Mutations in a minibinder against ribosomal protein uS8

The surface covered by this binder lies on small ribosomal subunit protein uS8 from the Microgenomates group. It spans helix, strand and loop, mixing positively charged side chains with hydrophobic ones. The binder is a helical miniprotein of 64 residues.

Target sequence: MMVNDHLSDLVTRVRNGYLAGKLVVEAPLTKTSKAVLEVLVSEGFLEKVEVQDGSLIITLKYKKKTPVVTGIRRVSKPGKRVYGGFRELPRVLGGLGINILSTPAGIISEKKARKLNVGGEIIAQVW

Starting binder sequence: SNEDKVFEAIAYEYVKMAREGKPYPDKLMAEHAYYDDQHFAGKYTDEEAEKLLEKLLEEVRKLQ

Here is the predicted structure of the unmutated complex.
Amino acid sequence: MMVNDHLSDLVTRVRNGYLAGKLVVEAPLTKTSKAVLEVLVSEGFLEKVEVQDGSLIITLKYKKKTPVVTGIRRVSKPGKRVYGGFRELPRVLGGLGINILSTPAGIISEKKARKLNVGGEIIAQVW
Amino acid sequence: SNEDKVFEAIAYEYVKMAREGKPYPDKLMAEHAYYDDQHFAGKYTDEEAEKLLEKLLEEVRKLQ
Repeated sequence: MMVNDHLSDLVTRVRNGYLAGKLVVEAPLTKTSKAVLEVLVSEGFLEKVEVQDGSLIITLKYKKKTPVVTGIRRVSKPGKRVYGGFRELPRVLGGLGINILSTPAGIISEKKARKLNVGGEIIAQVW
Repeated sequence: SNEDKVFEAIAYEYVKMAREGKPYPDKLMAEHAYYDDQHFAGKYTDEEAEKLLEKLLEEVRKLQ
């Protein structure tokens, strides 16, 4: 498979890992992928992330055999970019999920975006 | 868009099931993600994606 969008590949790997009941998932190391995963860890959606030999080693999080992540999707894509101000961020499942943003302050959760009063590109949603 | 609304309605049902401790409908959830991935990749028009997702939503609601 030729991967033209490493972040889309990352999202697919995490989602498929949860659907298959896996404990650990690997993905190619990129700065953006690592940053997204670190947000997911800090928000409690993943157990941990480690770097090993140019790969990201992602430990998935479960509560009572139930995946903590029910779903994850890309939002912004080449050819159809999606942006939001911190006051204008769309609600994810009425507030049950979160947006992940690419901002001048880095890749951050919508909670941190509101705290820093910054908006940005909405790159993914998780719930 | 209409397909996004249907997608989110399905996702909401899955979150509700998880919070209620119900069995995880793995096959339907894989189908949900597959349609979204294919739509994101341009394989479906918005209308085609909406129709596929509406049919899926009917199946998901039968689990309630």

All structures and changes in binding here come from computation, not measurement. Each trial is made from and compared with the parent, the best design so far. Mutations are always in the binder.

Trial 1. Would tyrosine 12 to glutamate make the binder better? Prediction: probably not; it looks worse. The mutation replaces an aromatic ring in the first helix with a negative charge. Neither the starting design nor this variant can be placed reliably on the target, so contacts cannot explain the difference. The starting design remains the parent.

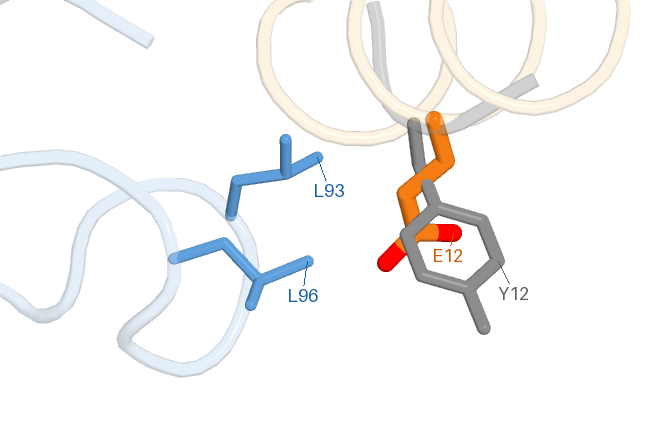
Tyrosine 12 to glutamate near target Leu93 and Leu96, with the old side chain gray, the new one orange and target residues blue. Throughout, dashed lines are the polar contacts of just the one model drawn; the description keeps to bonds found in a majority of the models.

Trial 2. How is binding affected by glutamate 8 to phenylalanine? Prediction: positively. The binder now takes a well-defined position, with Phe8 in its first helix resting against target Arg73, Val92, Leu93 and Trp127. A ring probably suits this largely hydrophobic patch better than a carboxylate, which is costly to bury. This variant becomes the parent.

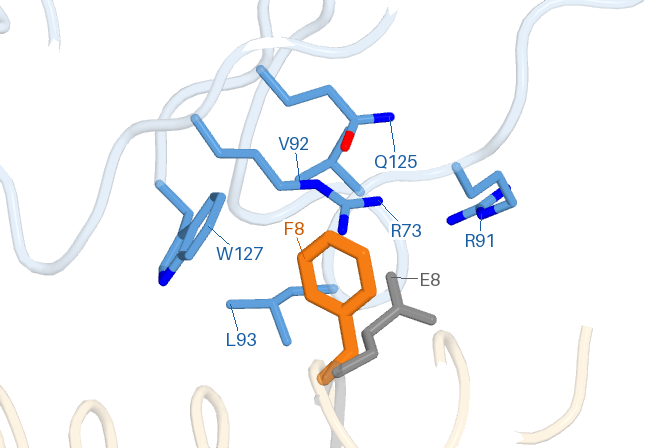
Glutamate 8 to phenylalanine, with target Arg73, Val92, Leu93 and Trp127.

Trial 3. Does phenylalanine 40 to glutamate make this a weaker binder? Prediction: yes, much weaker. In the parent, Phe40 of the second helix lies against target Arg74, Ser76 and Lys77, and its backbone hydrogen-bonds to Lys77. The variant has no dependable placement, which suggests that a charge complementary to these basic residues cannot replace the ring's packing.

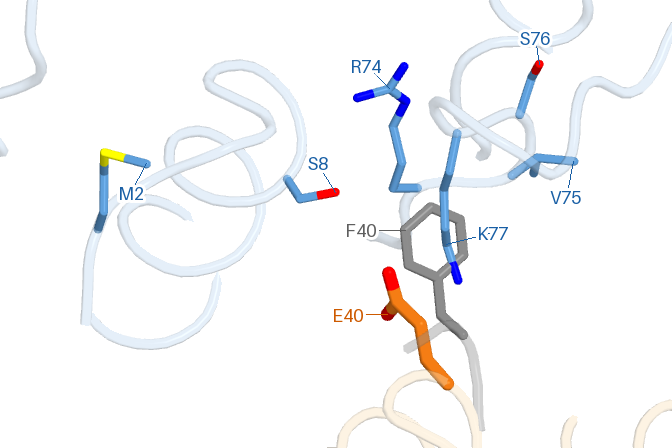
Phenylalanine 40 to glutamate, with target Arg74, Val75, Ser76 and Lys77.

Trial 4. Do aspartate 4 to glutamate, tyrosine 12 to methionine and aspartate 37 to tryptophan together do anything to binding? Prediction: yes, they weaken it greatly. The parent's Asp4 and Asp37 form salt bridges with target Arg73 and Arg15 respectively, while Tyr12 only grazes target Leu93. The variant no longer docks convincingly. Losing the Arg15 bridge is a plausible cause, but the three effects cannot be separated.

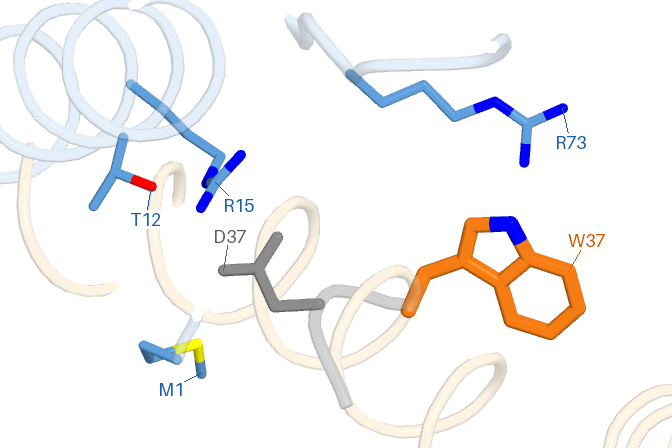
Aspartate 37 to tryptophan, overlaid on the parent's pose, with target Thr12, Arg15 and Arg73.

Trial 5. Does aspartate 36 to leucine help or hurt? Prediction: it hurts badly. Asp36, in the second helix, forms a salt bridge with target Arg73. Leucine has a similar branched shape but no charge, and the binder's position becomes uncertain, so the charge pairing seems important.

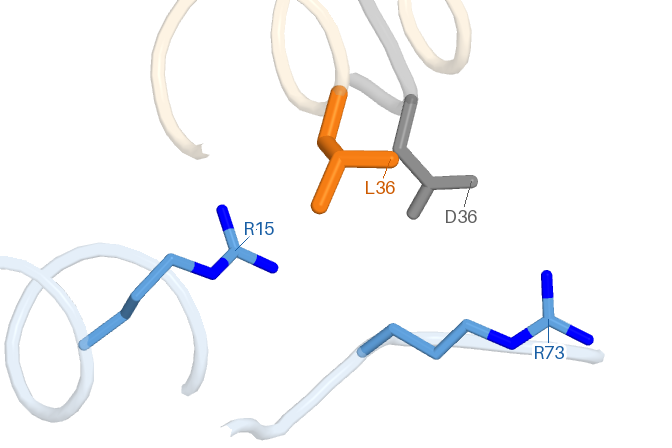
Aspartate 36 to leucine, with target Arg15 and Arg73.

Trial 6. Would phenylalanine 7 to tyrosine, phenylalanine 8 to isoleucine and tyrosine 34 to threonine make the binder better? Prediction: probably not; it looks far worse. Both of these phenylalanines press on target Arg73 and Trp127 in the parent, and Phe8 also reaches Val92 and Leu93. Binder Tyr34 has no consistent target contact. The variant loses its defined placement, perhaps because the paired rings are disturbed, though no single mutation can be blamed.

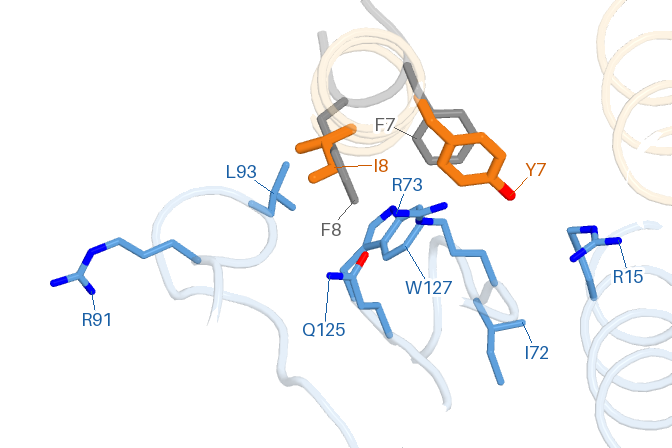
Phenylalanine 8 to isoleucine and phenylalanine 7 to tyrosine, with target Arg73, Leu93 and Trp127.

Trial 7. How is binding affected by valine 15 to leucine? Prediction: negatively. Val15, in the first helix, sits against target Thr70, whereas the leucine variant finds no clear binding position. Both residues are hydrophobic, so the difficulty may be fitting a longer side chain into the space.

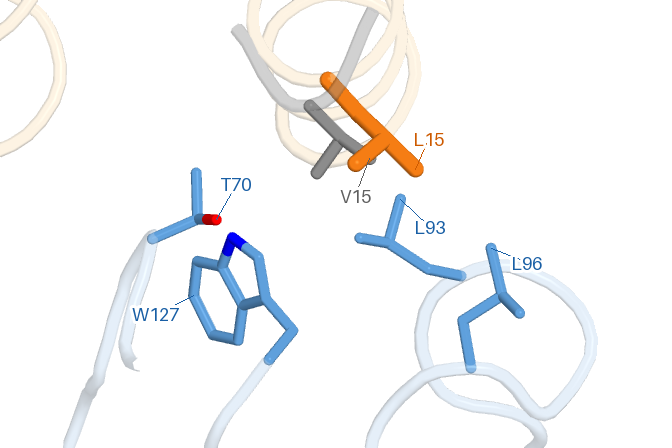
Valine 15 to leucine, with target Thr70, Leu93, Leu96 and Trp127.

Trial 8. Might phenylalanine 7 to leucine, phenylalanine 8 to arginine and phenylalanine 40 to tyrosine make this a weaker binder? Prediction: yes, far weaker. The mutations alter both rings on target Arg73 and Trp127 as well as the ring on Arg74, Ser76 and Lys77, and reliable docking is lost. A positive charge beside target Arg73 is probably unwelcome, but the combination says little about any one mutation.

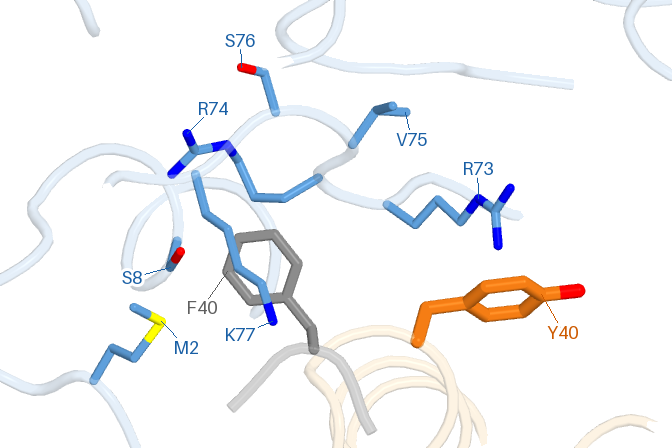
Phenylalanine 40 to tyrosine, overlaid on the parent's pose, with target Arg74, Ser76 and Lys77.

Trial 9. Does histidine 39 to glutamate do anything to binding at all? Prediction: yes, it weakens it sharply. His39, in the second helix, only brushes target Lys77, yet the variant cannot be positioned with confidence. That slight contact does not explain so large a loss.

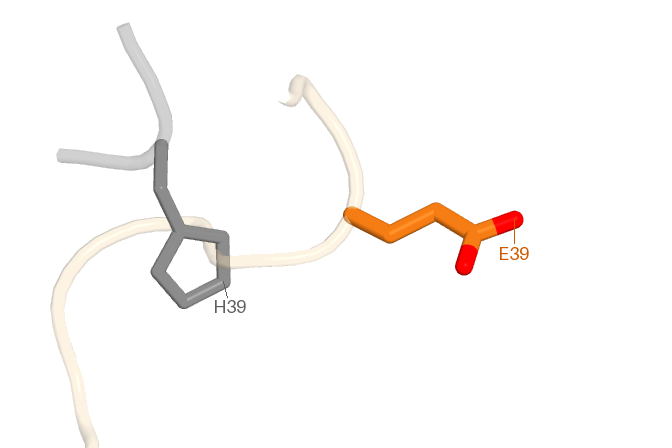
Histidine 39 to glutamate, overlaid on the parent's pose, with no target residue near enough to draw.

Trial 10. Does phenylalanine 40 to aspartate help or hurt? Prediction: it hurts. As with glutamate, the binder is left without a settled position. A short, charged side chain presumably cannot cover target Arg74, Ser76 and Lys77 as the ring does.

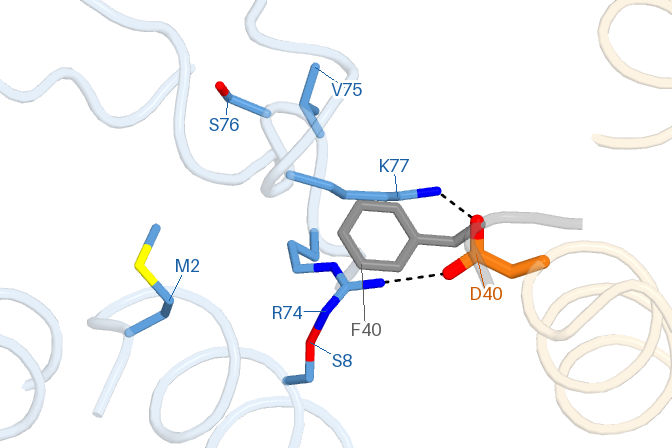
Phenylalanine 40 to aspartate, with target Arg74, Val75, Ser76 and Lys77.

Trial 11. Would tyrosine 24 to leucine make the binder better? Prediction: probably, yes, and by a wide margin. This binder loop residue rests on target Pro67 both before and after. The new contacts arise elsewhere: binder Tyr12 meets target Leu96, and binder Met29 meets target Thr70. The smaller leucine may keep the hydrophobic contact while letting both helices settle closer. This variant, carrying Phe8 and Leu24, becomes the parent.

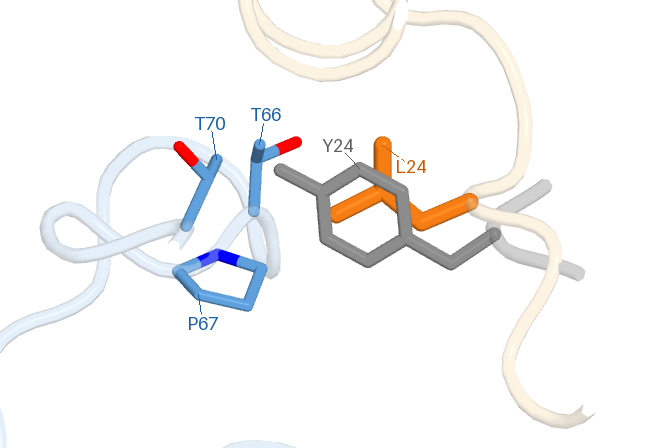
Tyrosine 24 to leucine, with target Thr66, Pro67 and Thr70.

Trial 12. How is binding affected by phenylalanine 40 to glutamate in this parent? Prediction: negatively. Phe40 now covers target Arg74, Val75, Ser76 and Lys77, whereas glutamate just skims Lys77 and loses the backbone hydrogen bond to it. Binder Val15 gains a contact with target Trp127, but binder Phe8 and Arg19 lose target Val92 and Leu96 respectively. Removing the ring appears to shift the wider interface.

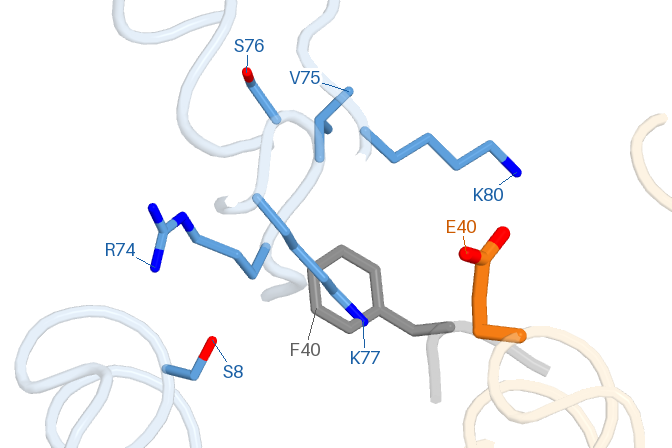
Phenylalanine 40 to glutamate, with target Arg74, Ser76, Lys77 and Lys80.

Trial 13. Does phenylalanine 40 to valine make this a weaker binder? Prediction: yes, a much weaker one. Of the target stretch from Arg74 to Lys77, valine touches only Lys77, and the backbone hydrogen bond disappears. Hydrophobic character alone seems insufficient without the reach of a broad ring.

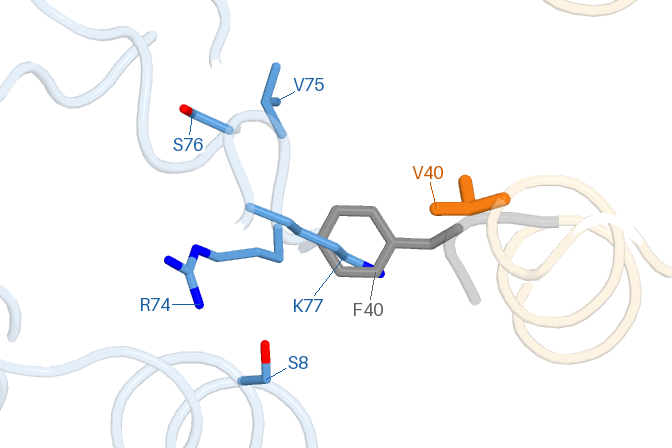
Phenylalanine 40 to valine, with target Arg74, Val75, Ser76 and Lys77.

Trial 14. Does phenylalanine 40 to glutamine do anything to binding? Prediction: yes, it weakens it. Glutamine hydrogen-bonds to target Lys77 and to the backbone of target Arg74, but the ring's packing is gone, and binder Arg19 parts from target Leu96. These polar bonds apparently do not repay the lost surface contact.

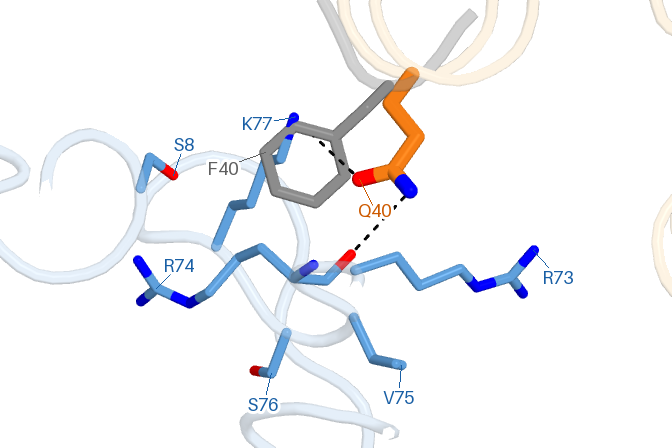
Phenylalanine 40 to glutamine, with target Arg74, Val75, Ser76 and Lys77.

Trial 15. Do alanine 18 to isoleucine, aspartate 26 to leucine and phenylalanine 40 to leucine help or hurt? Prediction: they hurt a great deal. Ile18 sits against target Thr70, where alanine only grazes Thr66 and Thr70, and position 26 stays in faint contact with target Leu19. Leu40 keeps target Arg74 and Lys77 but gives up Val75, Ser76 and the backbone hydrogen bond. Binder Ala11 also loses target Leu93, and binder Tyr12 and Arg19 lose target Leu96. Either the missing ring or the added bulk at position 18 could contribute.

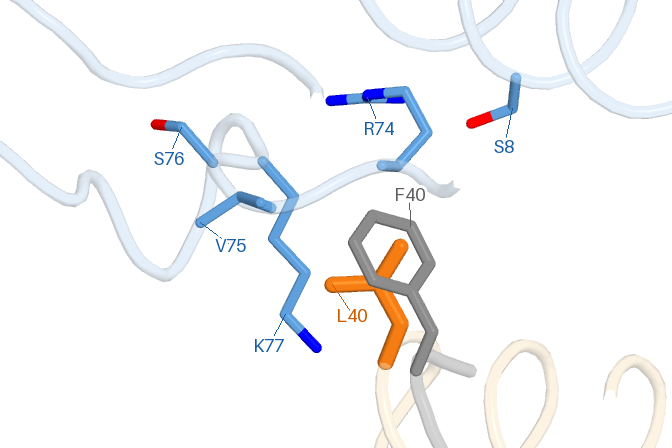
Phenylalanine 40 to leucine, with target Arg74, Val75, Ser76 and Lys77.

Trial 16. Would alanine 11 to glycine, tyrosine 14 to arginine and leucine 24 to phenylalanine make the binder better? Prediction: probably not; it looks much worse. In the parent, Ala11 nestles against target Leu93 and Trp127, Tyr14 brushes target Thr70, and Leu24 rests on target Pro67. The variant has no trustworthy placement. Glycine can loosen a helix, arginine adds positive charge near a basic surface, and phenylalanine returns a ring to the loop, so any of them might be responsible.

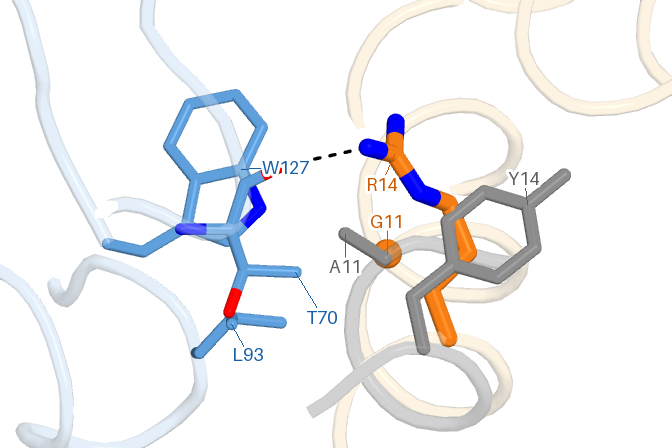
Alanine 11 to glycine and tyrosine 14 to arginine, with target Thr70, Leu93 and Trp127.

Trial 17. How is binding affected by tyrosine 14 to phenylalanine, aspartate 26 to leucine and phenylalanine 40 to tryptophan? Prediction: positively. Positions 14 and 26 still only graze target Thr70 and Leu19 respectively. Trp40 keeps the contacts of Phe40, extends to target Pro78 and adds hydrogen bonds to the backbone of target Val75 and Ser76, although binder Tyr12 loses target Leu96. The larger ring with its NH donor is the likeliest source of the gain, but it is not tested alone. All three mutations pass into the parent.

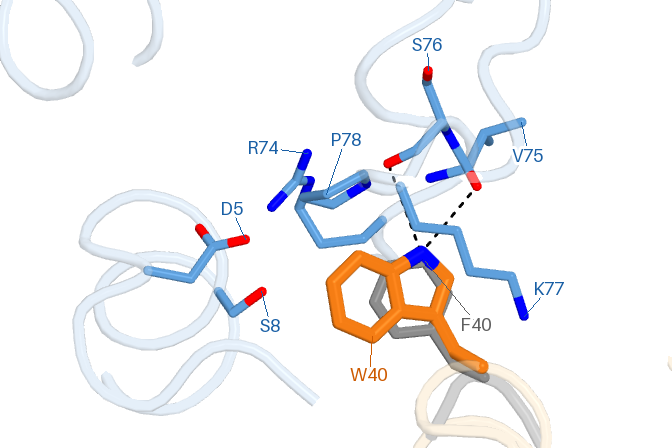
Phenylalanine 40 to tryptophan, with target Arg74, Val75, Ser76, Lys77 and Pro78.

Trial 18. Might alanine 33 to glutamine make this a weaker binder? Prediction: yes, weaker. Either residue at this second-helix position lies against target Arg15, so the contacts do not explain the loss. One possibility is that a long, flexible side chain is harder to accommodate there. The parent keeps Ala33.

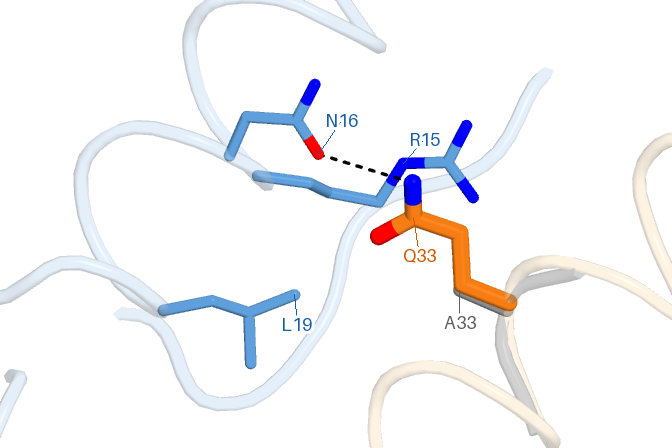
Alanine 33 to glutamine, with target Arg15, Asn16 and Leu19.

The best design overall comes from trial 17 and is predicted to bind far better than the start, with a well-defined interface. It carries glutamate 8 to phenylalanine, tyrosine 14 to phenylalanine, tyrosine 24 to leucine, aspartate 26 to leucine and phenylalanine 40 to tryptophan.

Final binder sequence: SNEDKVFFAIAYEFVKMAREGKPLPLKLMAEHAYYDDQHWAGKYTDEEAEKLLEKLLEEVRKLQ

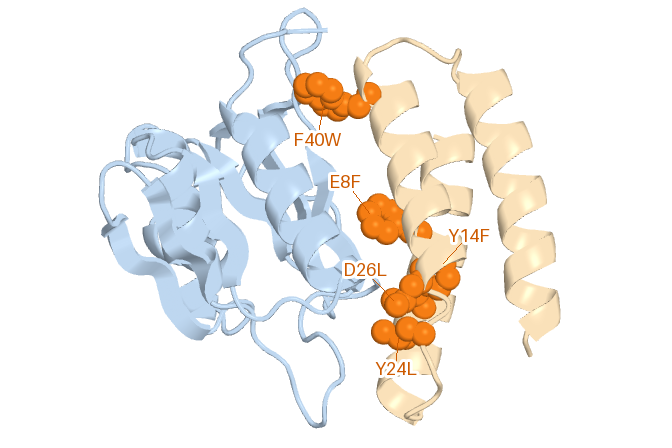
The whole final complex, with the target pale blue, the binder pale orange and side chains that differ from the start as orange spheres.

What does this target want from a binder? The predictions favor two aromatic anchors. In the first helix, Phe7 and Phe8, together with the small Ala11, cover the patch formed by target Arg73, Val92, Leu93 and Trp127. In the second, a broad ring at position 40 lies along target Arg74 to Lys77, and the tryptophan of the best design also reaches Pro78 and bonds to the target backbone.

Around these anchors, the predictions favor acidic residues that form salt bridges: binder Asp4 and Asp36 with target Arg73, and binder Asp37 with target Arg15, though only Asp36 is tested alone. Nonpolar side chains of modest size complete the interface, with Leu24 on target Pro67, Val15 on target Thr70, Met29 on target Leu19 and Thr70, and Ala33 on target Arg15.

The predictions argue against a smaller, nonaromatic residue at position 40, tyrosine at 24, longer side chains at 15 and 33, and removing the charge at 36. They also disfavor acidic residues at 8, 39 and 40, even though basic target residues lie close by.